Scientist: The target is a DUF306 domain-containing protein from Roseibium sp. TrichSKD4.

Target sequence: MAQAEGYWQQIRIYKMTNRFLKWGAFSLSALALSVAVSLPQVRANGTAPVVLVGTWKAEEIAGEPVNAKVQSTLGIKHDGQVSGSGGCNNILGQMEGDRDTVSFGPLATTKKLCPDDVMKQEYAFLSALNEARSYTANKTTLELVDGSGNLLAKLVRQ

Starting minibinder: SKMMDKLEKLMDLLEEFGIELPDEIGDMVVEFLMNNPNPSGKEKEEFLEKIEKAGIKHHMNANKIHYFGMLLIKVL

The predicted pose of the binder on its target:
Amino acid sequence: MAQAEGYWQQIRIYKMTNRFLKWGAFSLSALALSVAVSLPQVRANGTAPVVLVGTWKAEEIAGEPVNAKVQSTLGIKHDGQVSGSGGCNNILGQMEGDRDTVSFGPLATTKKLCPDDVMKQEYAFLSALNEARSYTANKTTLELVDGSGNLLAKLVRQ
Amino acid sequence: SKMMDKLEKLMDLLEEFGIELPDEIGDMVVEFLMNNPNPSGKEKEEFLEKIEKAGIKHHMNANKIHYFGMLLIKVL
């Protein structure tokens, strides 16, 4: 127990130093201010905004283009039911939404293990869904945005 | 060493996924590997249950706990 204290930190420092030696460059990260935003309670509404209904495929998650061979998809039914795939695992759940707001409730997933790059995209996709608080959508595109105004994902209608 | 190889692989995956662990949870992984260099399937399952409970205690979201657990399975 006491033997392990601080080892995690030491290993992180070792790894950071080793990475610096490999690349021969050191990058200074600025601290980002994080703002906690309380969302108002959404009134019970069993319907999704019409513009959101349909099937969507992710093209960009957290500012990175997706791997085209990995299908991260989101299906939204008129009653707010959510289905789809993160790329490896199926997803199921519910969404609530209003004019400009969206919230994906707890999403259930299957538990398959896949290659690391597939699971990385899937995790990023599910994280974007969990963090989404607002959206911009039209007939062809959907952009999910977090509570701080950051773009989480860009999707296209299928 | 075997332990350090597993820890390096786990840290590489956590970095790729953008998963940051509370220091206490990272120390749990180090302690498990120190005490169980060749863990049985049962030992792995019991550890994963402890990790899940610790993640909840530290207010990690369910998605993060789930994928951290899957990365642990790949490494252990």

Colleague: All the structures and binding outcomes here are computed predictions, not measurements.

Scientist: Would I19F+K64Q in the binder leave binding unaffected?

Colleague: No, predicted binding drops, so the starting design remains the parent. The binder's loop residue 19 lies against target Y123 as either isoleucine or phenylalanine, and Q64 rests on that same ring, which K64 only grazed. The contacts don't explain the drop, and either swap could be responsible.

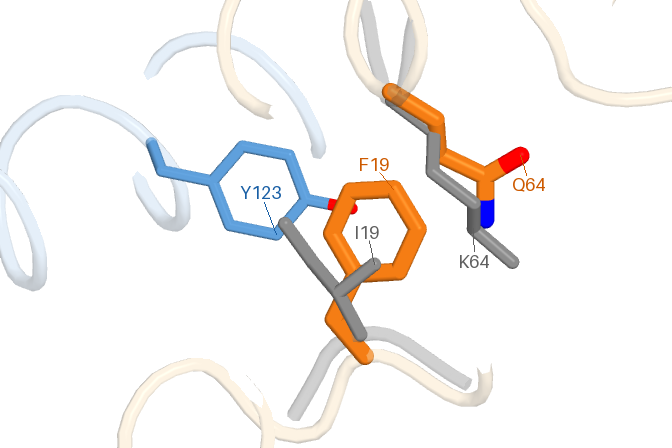
I19F+K64Q beside target Y123, with the old binder laid onto the new pose; old side chains are gray, new ones orange and target residues blue. Here and below, any dashes link polar atoms that lie close in one sampled model; the description keeps to bonds found in a majority of the models.

Scientist: Does F17Y+G26S+M34S raise, lower or preserve binding?

Colleague: It lowers predicted binding sharply, and no reliable pose emerges. In the parent, F17 nestles against target M119, K120 and Y123, G26 skims target W8, and M34 covers target A4 and Y7. Each swap adds a hydroxyl at a largely nonpolar contact, which may be costly.

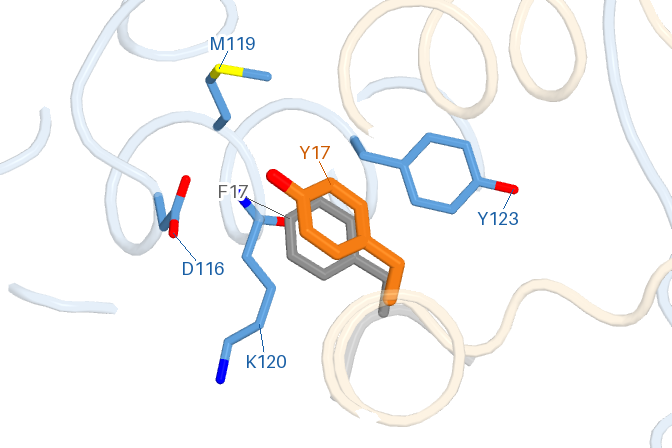
F17Y with target D116, M119, K120 and Y123.

Scientist: Should L13Q bind worse than the parent?

Colleague: Yes, it is predicted to bind worse. Like the leucine, Q13 in the first helix touches target D116, and it adds a hydrogen bond there. Binder D27 gains another to the backbone of target Y7, but binder E15 loses its salt bridge to target R19. The new bonds apparently don't make up for that loss or for the leucine's nonpolar surface.

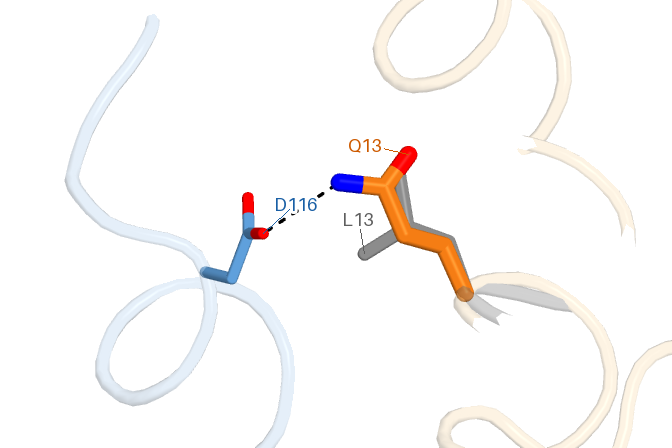
L13Q next to target D116.

Scientist: Is F17E+E31Y+H66D deleterious to binding?

Colleague: Yes, severely so in the prediction, which yields no trustworthy pose. The parent's E31 only brushes target M1 and A4, while H66 leans on target K111. Putting a charge where F17 meets target M119 and Y123 is a plausible cause, though the swaps can't be separated.

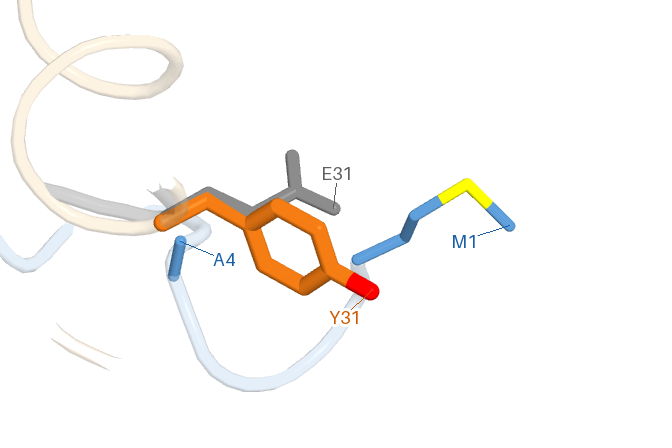
E31Y near target M1 and A4, laid onto the parent's pose.

Scientist: Is it true that D23Q+Y67Q would leave binding unchanged?

Colleague: No, predicted binding falls steeply, and the binder's placement becomes uncertain. D23 in the second helix forms a salt bridge with target R12. Y67 in the fourth hydrogen-bonds to target E122 and lies against Y123 and L126. Glutamine supplies neither the charge nor the broad ring, so either loss could matter.

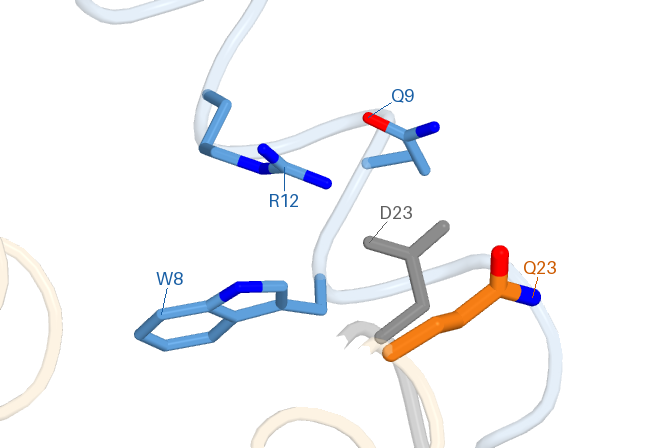
D23Q with target W8, Q9 and R12, laid onto the parent's pose.

Scientist: Which way does F17L+N63D+K74R move binding?

Colleague: Far down, by prediction, with no dependable pose. Besides removing the F17 ring, it puts a charge on residue 63, which touches target Y123 and hydrogen-bonds to S127. It also replaces K74, which runs along target L113 and M119, bonds to the C114 backbone and pairs with D116. Arginine keeps the charge but may not fit that arrangement.

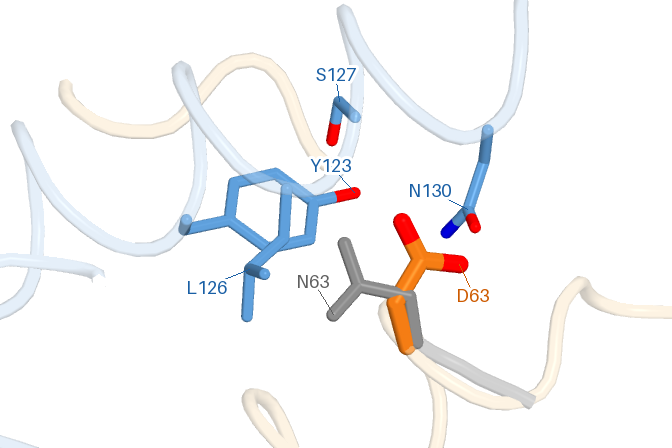
N63D with target Y123, L126, S127 and N130, laid onto the parent's pose.

Scientist: Would you expect M11L+E16M+E31Y to bind worse than the parent?

Colleague: No, it should bind much better, and it becomes the parent. L11 keeps the methionine's contacts with target W8, I11, R12 and K15. Where E16 hardly reached target K120, M16 lies along D116, D117 and K120, and Y31 now covers target M1 and A4. Binder L10 also gains target W8, and binder M70 gains target K111.

Replacing marginal glutamates with less polar side chains probably widens the buried surface, though no swap earns the credit alone. E31Y's presence here suggests that the earlier collapse owed more to F17E or H66D.

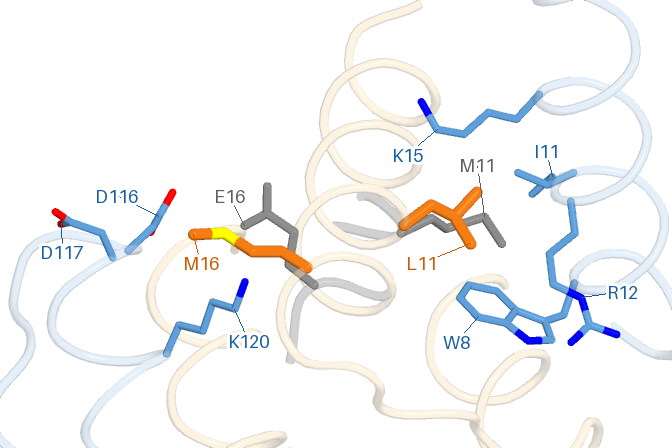
M11L+E16M with target W8, I11, R12, K15, D116, D117 and K120.

Scientist: Does E8L+D12Q harm binding?

Colleague: No, it is predicted to be about neutral, and the parent stays. E8 grazed target K15 and D12 formed a salt bridge with it, while neither replacement holds a steady contact. Binder K9 picks up a bridge to target D116, so the lost pairing may be either dispensable or compensated.

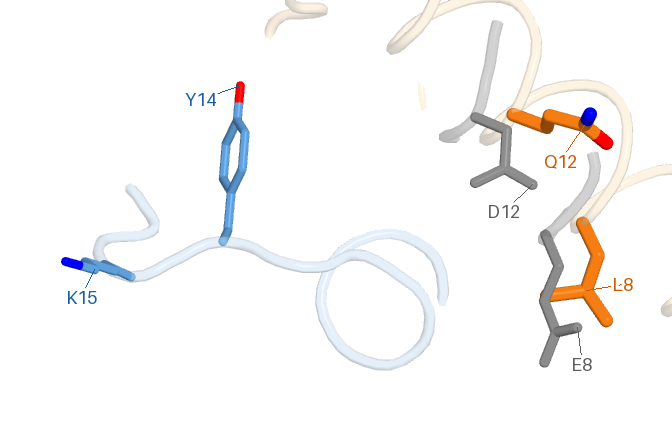
E8L+D12Q near target Y14 and K15.

Scientist: Would N63L leave binding as it is?

Colleague: No, predicted binding rises, and this design becomes the parent. The asparagine touched target Y123 and hydrogen-bonded to S127. Leucine gives up that bond but sits against Y123, L126 and S127. This face of the target helix seems to value a fitted nonpolar side chain above the hydrogen bond.

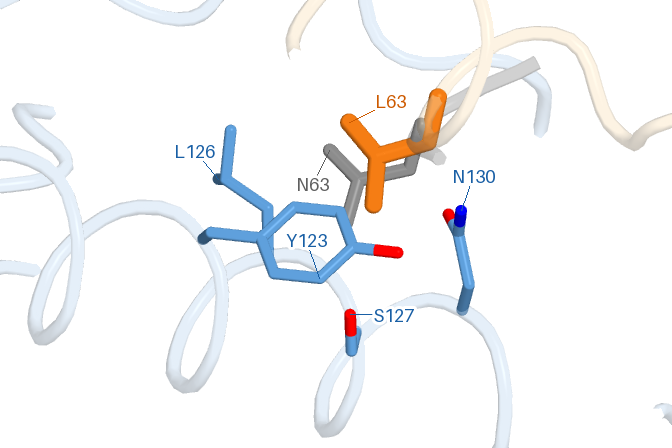
N63L with target Y123, L126, S127 and N130.

Scientist: Does E15K+H66F strengthen, weaken or preserve binding?

Colleague: It greatly weakens predicted binding, leaving no convincing pose. Binder E15 pairs with target R19, so lysine could turn attraction into repulsion. In this parent, H66 hydrogen-bonds to target T109 as well as touching K111, and phenylalanine's ring cannot make that bond. Either could be to blame.

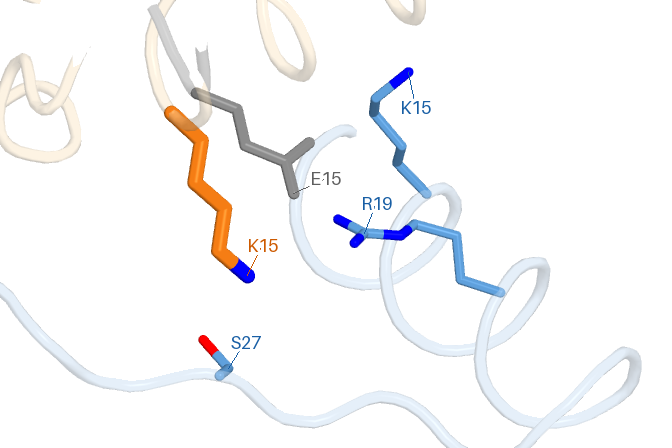
Binder E15K with target K15, R19 and S27, laid onto the parent's pose.

Scientist: Should the L63W variant bind worse than the parent?

Colleague: Yes, far worse, according to the prediction. Tryptophan keeps target L126 but leaves Y123 and S127, reaching L107, T109 and N130 instead. Binder L7 also loses target I11. The ring is probably too bulky to sit as leucine does, and its wider reach doesn't compensate.

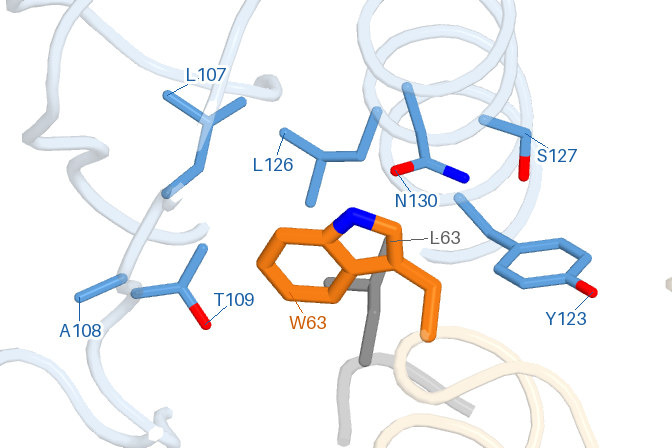
L63W with target L107, A108, T109, Y123, L126, S127 and N130.

Scientist: Is N36H+H66Q detrimental to binding?

Colleague: No, it is predicted to help, and it becomes the parent. Loop residue 36 has no steady target contact before or after. Q66 keeps the histidine's hydrogen bond to target T109 and its contact with K111. Binder D27 adds a bond to the backbone of target Y7, but the swapped residues' own contacts don't explain the gain.

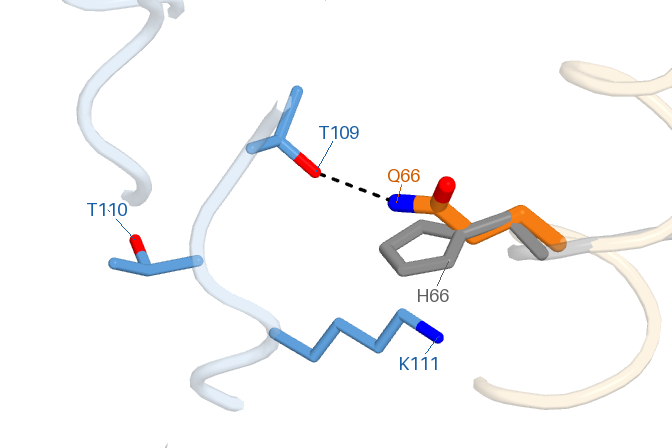
H66Q beside target T109, T110 and K111.

Scientist: Would binding be unaffected by F17V+L63M?

Colleague: No, it is expected to drop a long way. M63 keeps leucine's partners, but V17 holds only target Y123, losing M119 and K120. Binder M16 also loses target D117, although binder Y67 gains a bond to the target's M119 backbone. The contacts point toward valine being too short, without clearing L63M.

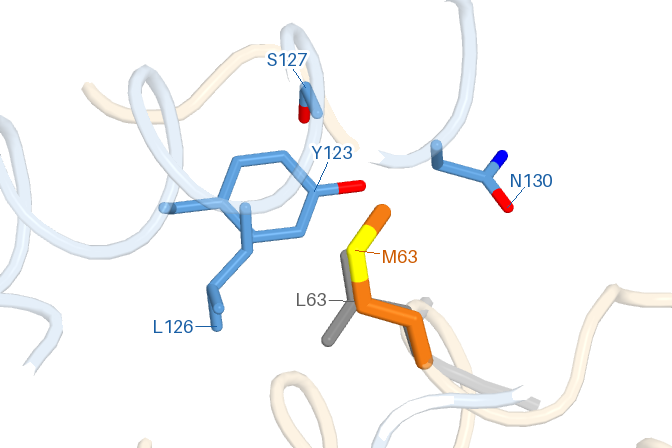
L63M with target Y123, L126, S127 and N130.

Scientist: Does L63G+K64H raise, lower or maintain binding?

Colleague: It lowers predicted binding heavily, and the pose is unresolved. K64 only skims target Y123. Glycine removes the side chain covering target Y123, L126 and S127 and may loosen the binder's fourth helix, making it the likelier culprit.

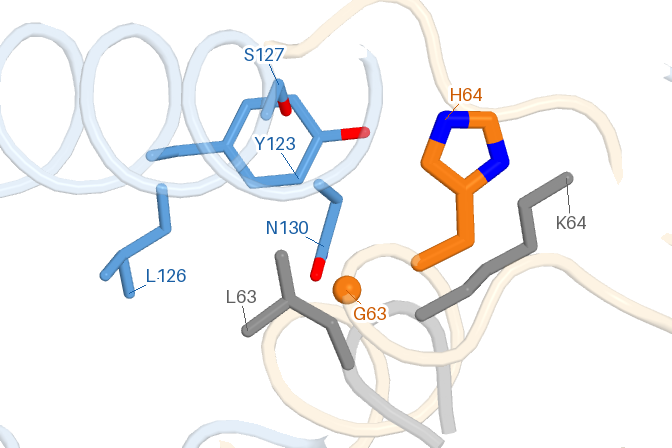
L63G+K64H with target Y123, L126, S127 and N130.

Scientist: Is E8W+F17L+L63W likely to bind worse than the parent?

Colleague: Yes, much worse in the prediction. W8 in the binder adds target Y14 to the glutamate's contact with K15, and binder E15 gains a salt bridge to that lysine. W63 this time keeps leucine's partners and adds target N130. But L17 loses target M119, and binder M16 loses D117. The smaller residue 17 may contribute, and L63W was already unfavorable alone.

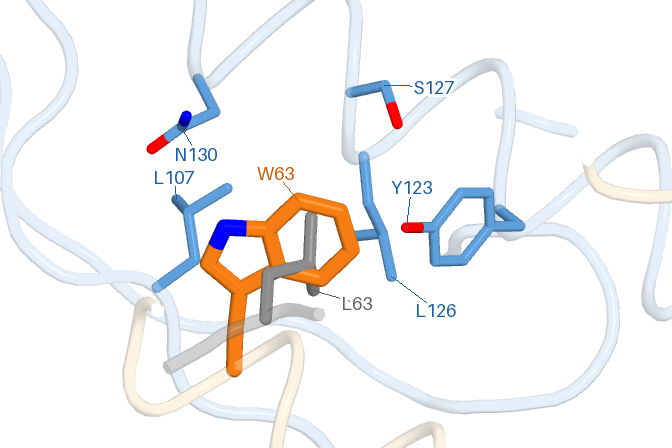
L63W with target L107, Y123, L126, S127 and N130.

Scientist: Is D12R+Y67N damaging to binding?

Colleague: Yes, the predicted damage is large, with no credible pose. Arginine puts a positive charge where D12 paired with target K15. Asparagine is probably too small to replace Y67 across target E122, Y123 and L126. Losing the D12 bridge was tolerated earlier, which casts suspicion on Y67N, but reversing the charge could also hurt.

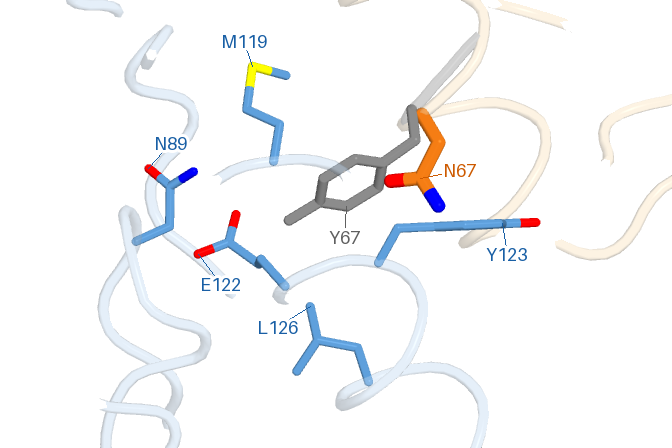
Y67N with target N89, M119, E122, Y123 and L126, laid onto the parent's pose.

Scientist: Is it true that D23K+G26L+K74L would make no difference to binding?

Colleague: No, predicted binding drops sharply, and the binder shifts. K23 loses the aspartate's contact with target Q9 and its bridge to R12. G26 grazed target W8, but L26 finds no steady partner. L74 keeps only target M119, giving up L113, C114 and D116. Binder M4 also comes off target I11, and binder L11 off W8 and R12. Losing charge pairs at both patches plausibly unseats the binder.

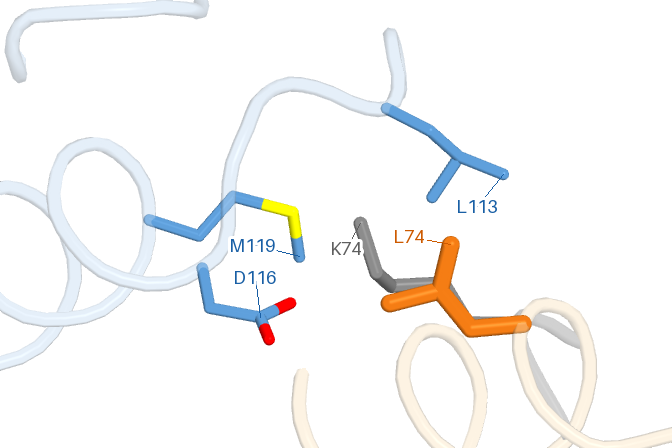
K74L with target L113, D116 and M119, the old binder laid onto the new pose.

Scientist: Does E8Q+L10E raise, lower or preserve binding?

Colleague: It lowers predicted binding. Residue 8 lets go of target K15, and residue 10 of target W8. Binder M4 loses target I11, L11 loses target R12, and D27 loses its bond to the target's Y7 backbone. A charge probably suits the tryptophan's surface poorly, though E8Q may contribute.

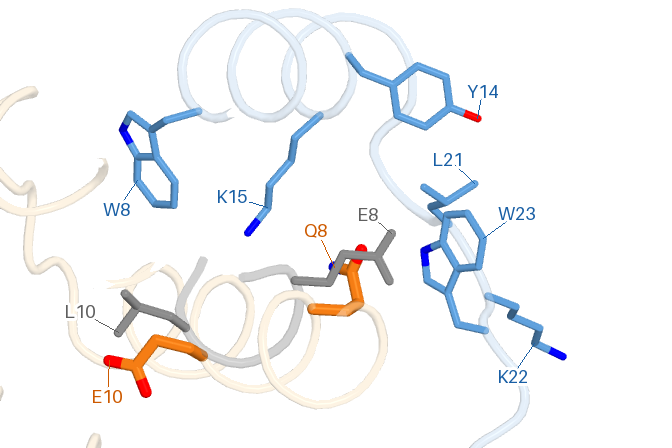
E8Q+L10E with target W8, Y14, K15, L21, K22 and W23.

Scientist: Which design is best overall, and what does this target want?

Colleague: The best carries M11L+E16M+E31Y+N36H+N63L+H66Q. It is predicted to bind far better than the start, with a confidently modelled interface.

Final sequence: SKMMDKLEKLLDLLEMFGIELPDEIGDMVVYFLMNHPNPSGKEKEEFLEKIEKAGIKHHMNALKIQYFGMLLIKVL

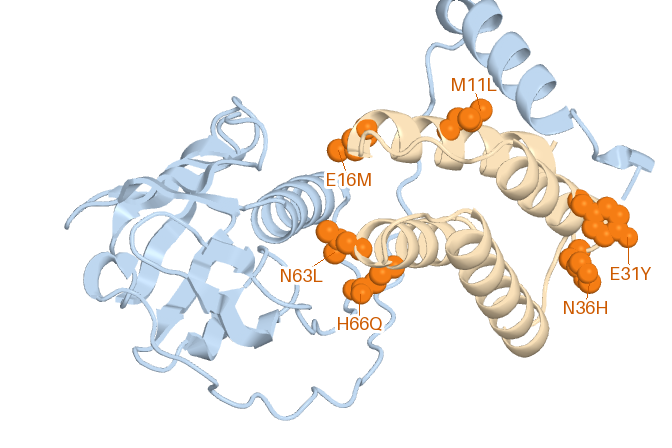
The final complex, with the target pale blue, the binder pale orange and side chains that differ from the start as orange spheres.

Colleague: The predictions favor nonpolar cover on two target patches. Around target A4, Y7, W8 and I11, the binder supplies M4, L7, L10, L11, L14, L21, V30, Y31 and M34. Along the target helix from D116 to S127, they favor leucine at binder 13 and 63 and the rings of F17 and Y67, with M16 and M70 alongside.

The favored polar pairings are binder D23 with target R12, D27 with the backbone from G6 to W8, Q66 with T109, and K74 with C114 and D116. The D12 bridge to target K15 looks more negotiable.

The predictions argue against tryptophan at 63 and glutamine at 13. They also disfavor shrinking 17, 63 or 67, putting charges on nonpolar contacts and reversing paired charges, though that evidence comes from combined swaps.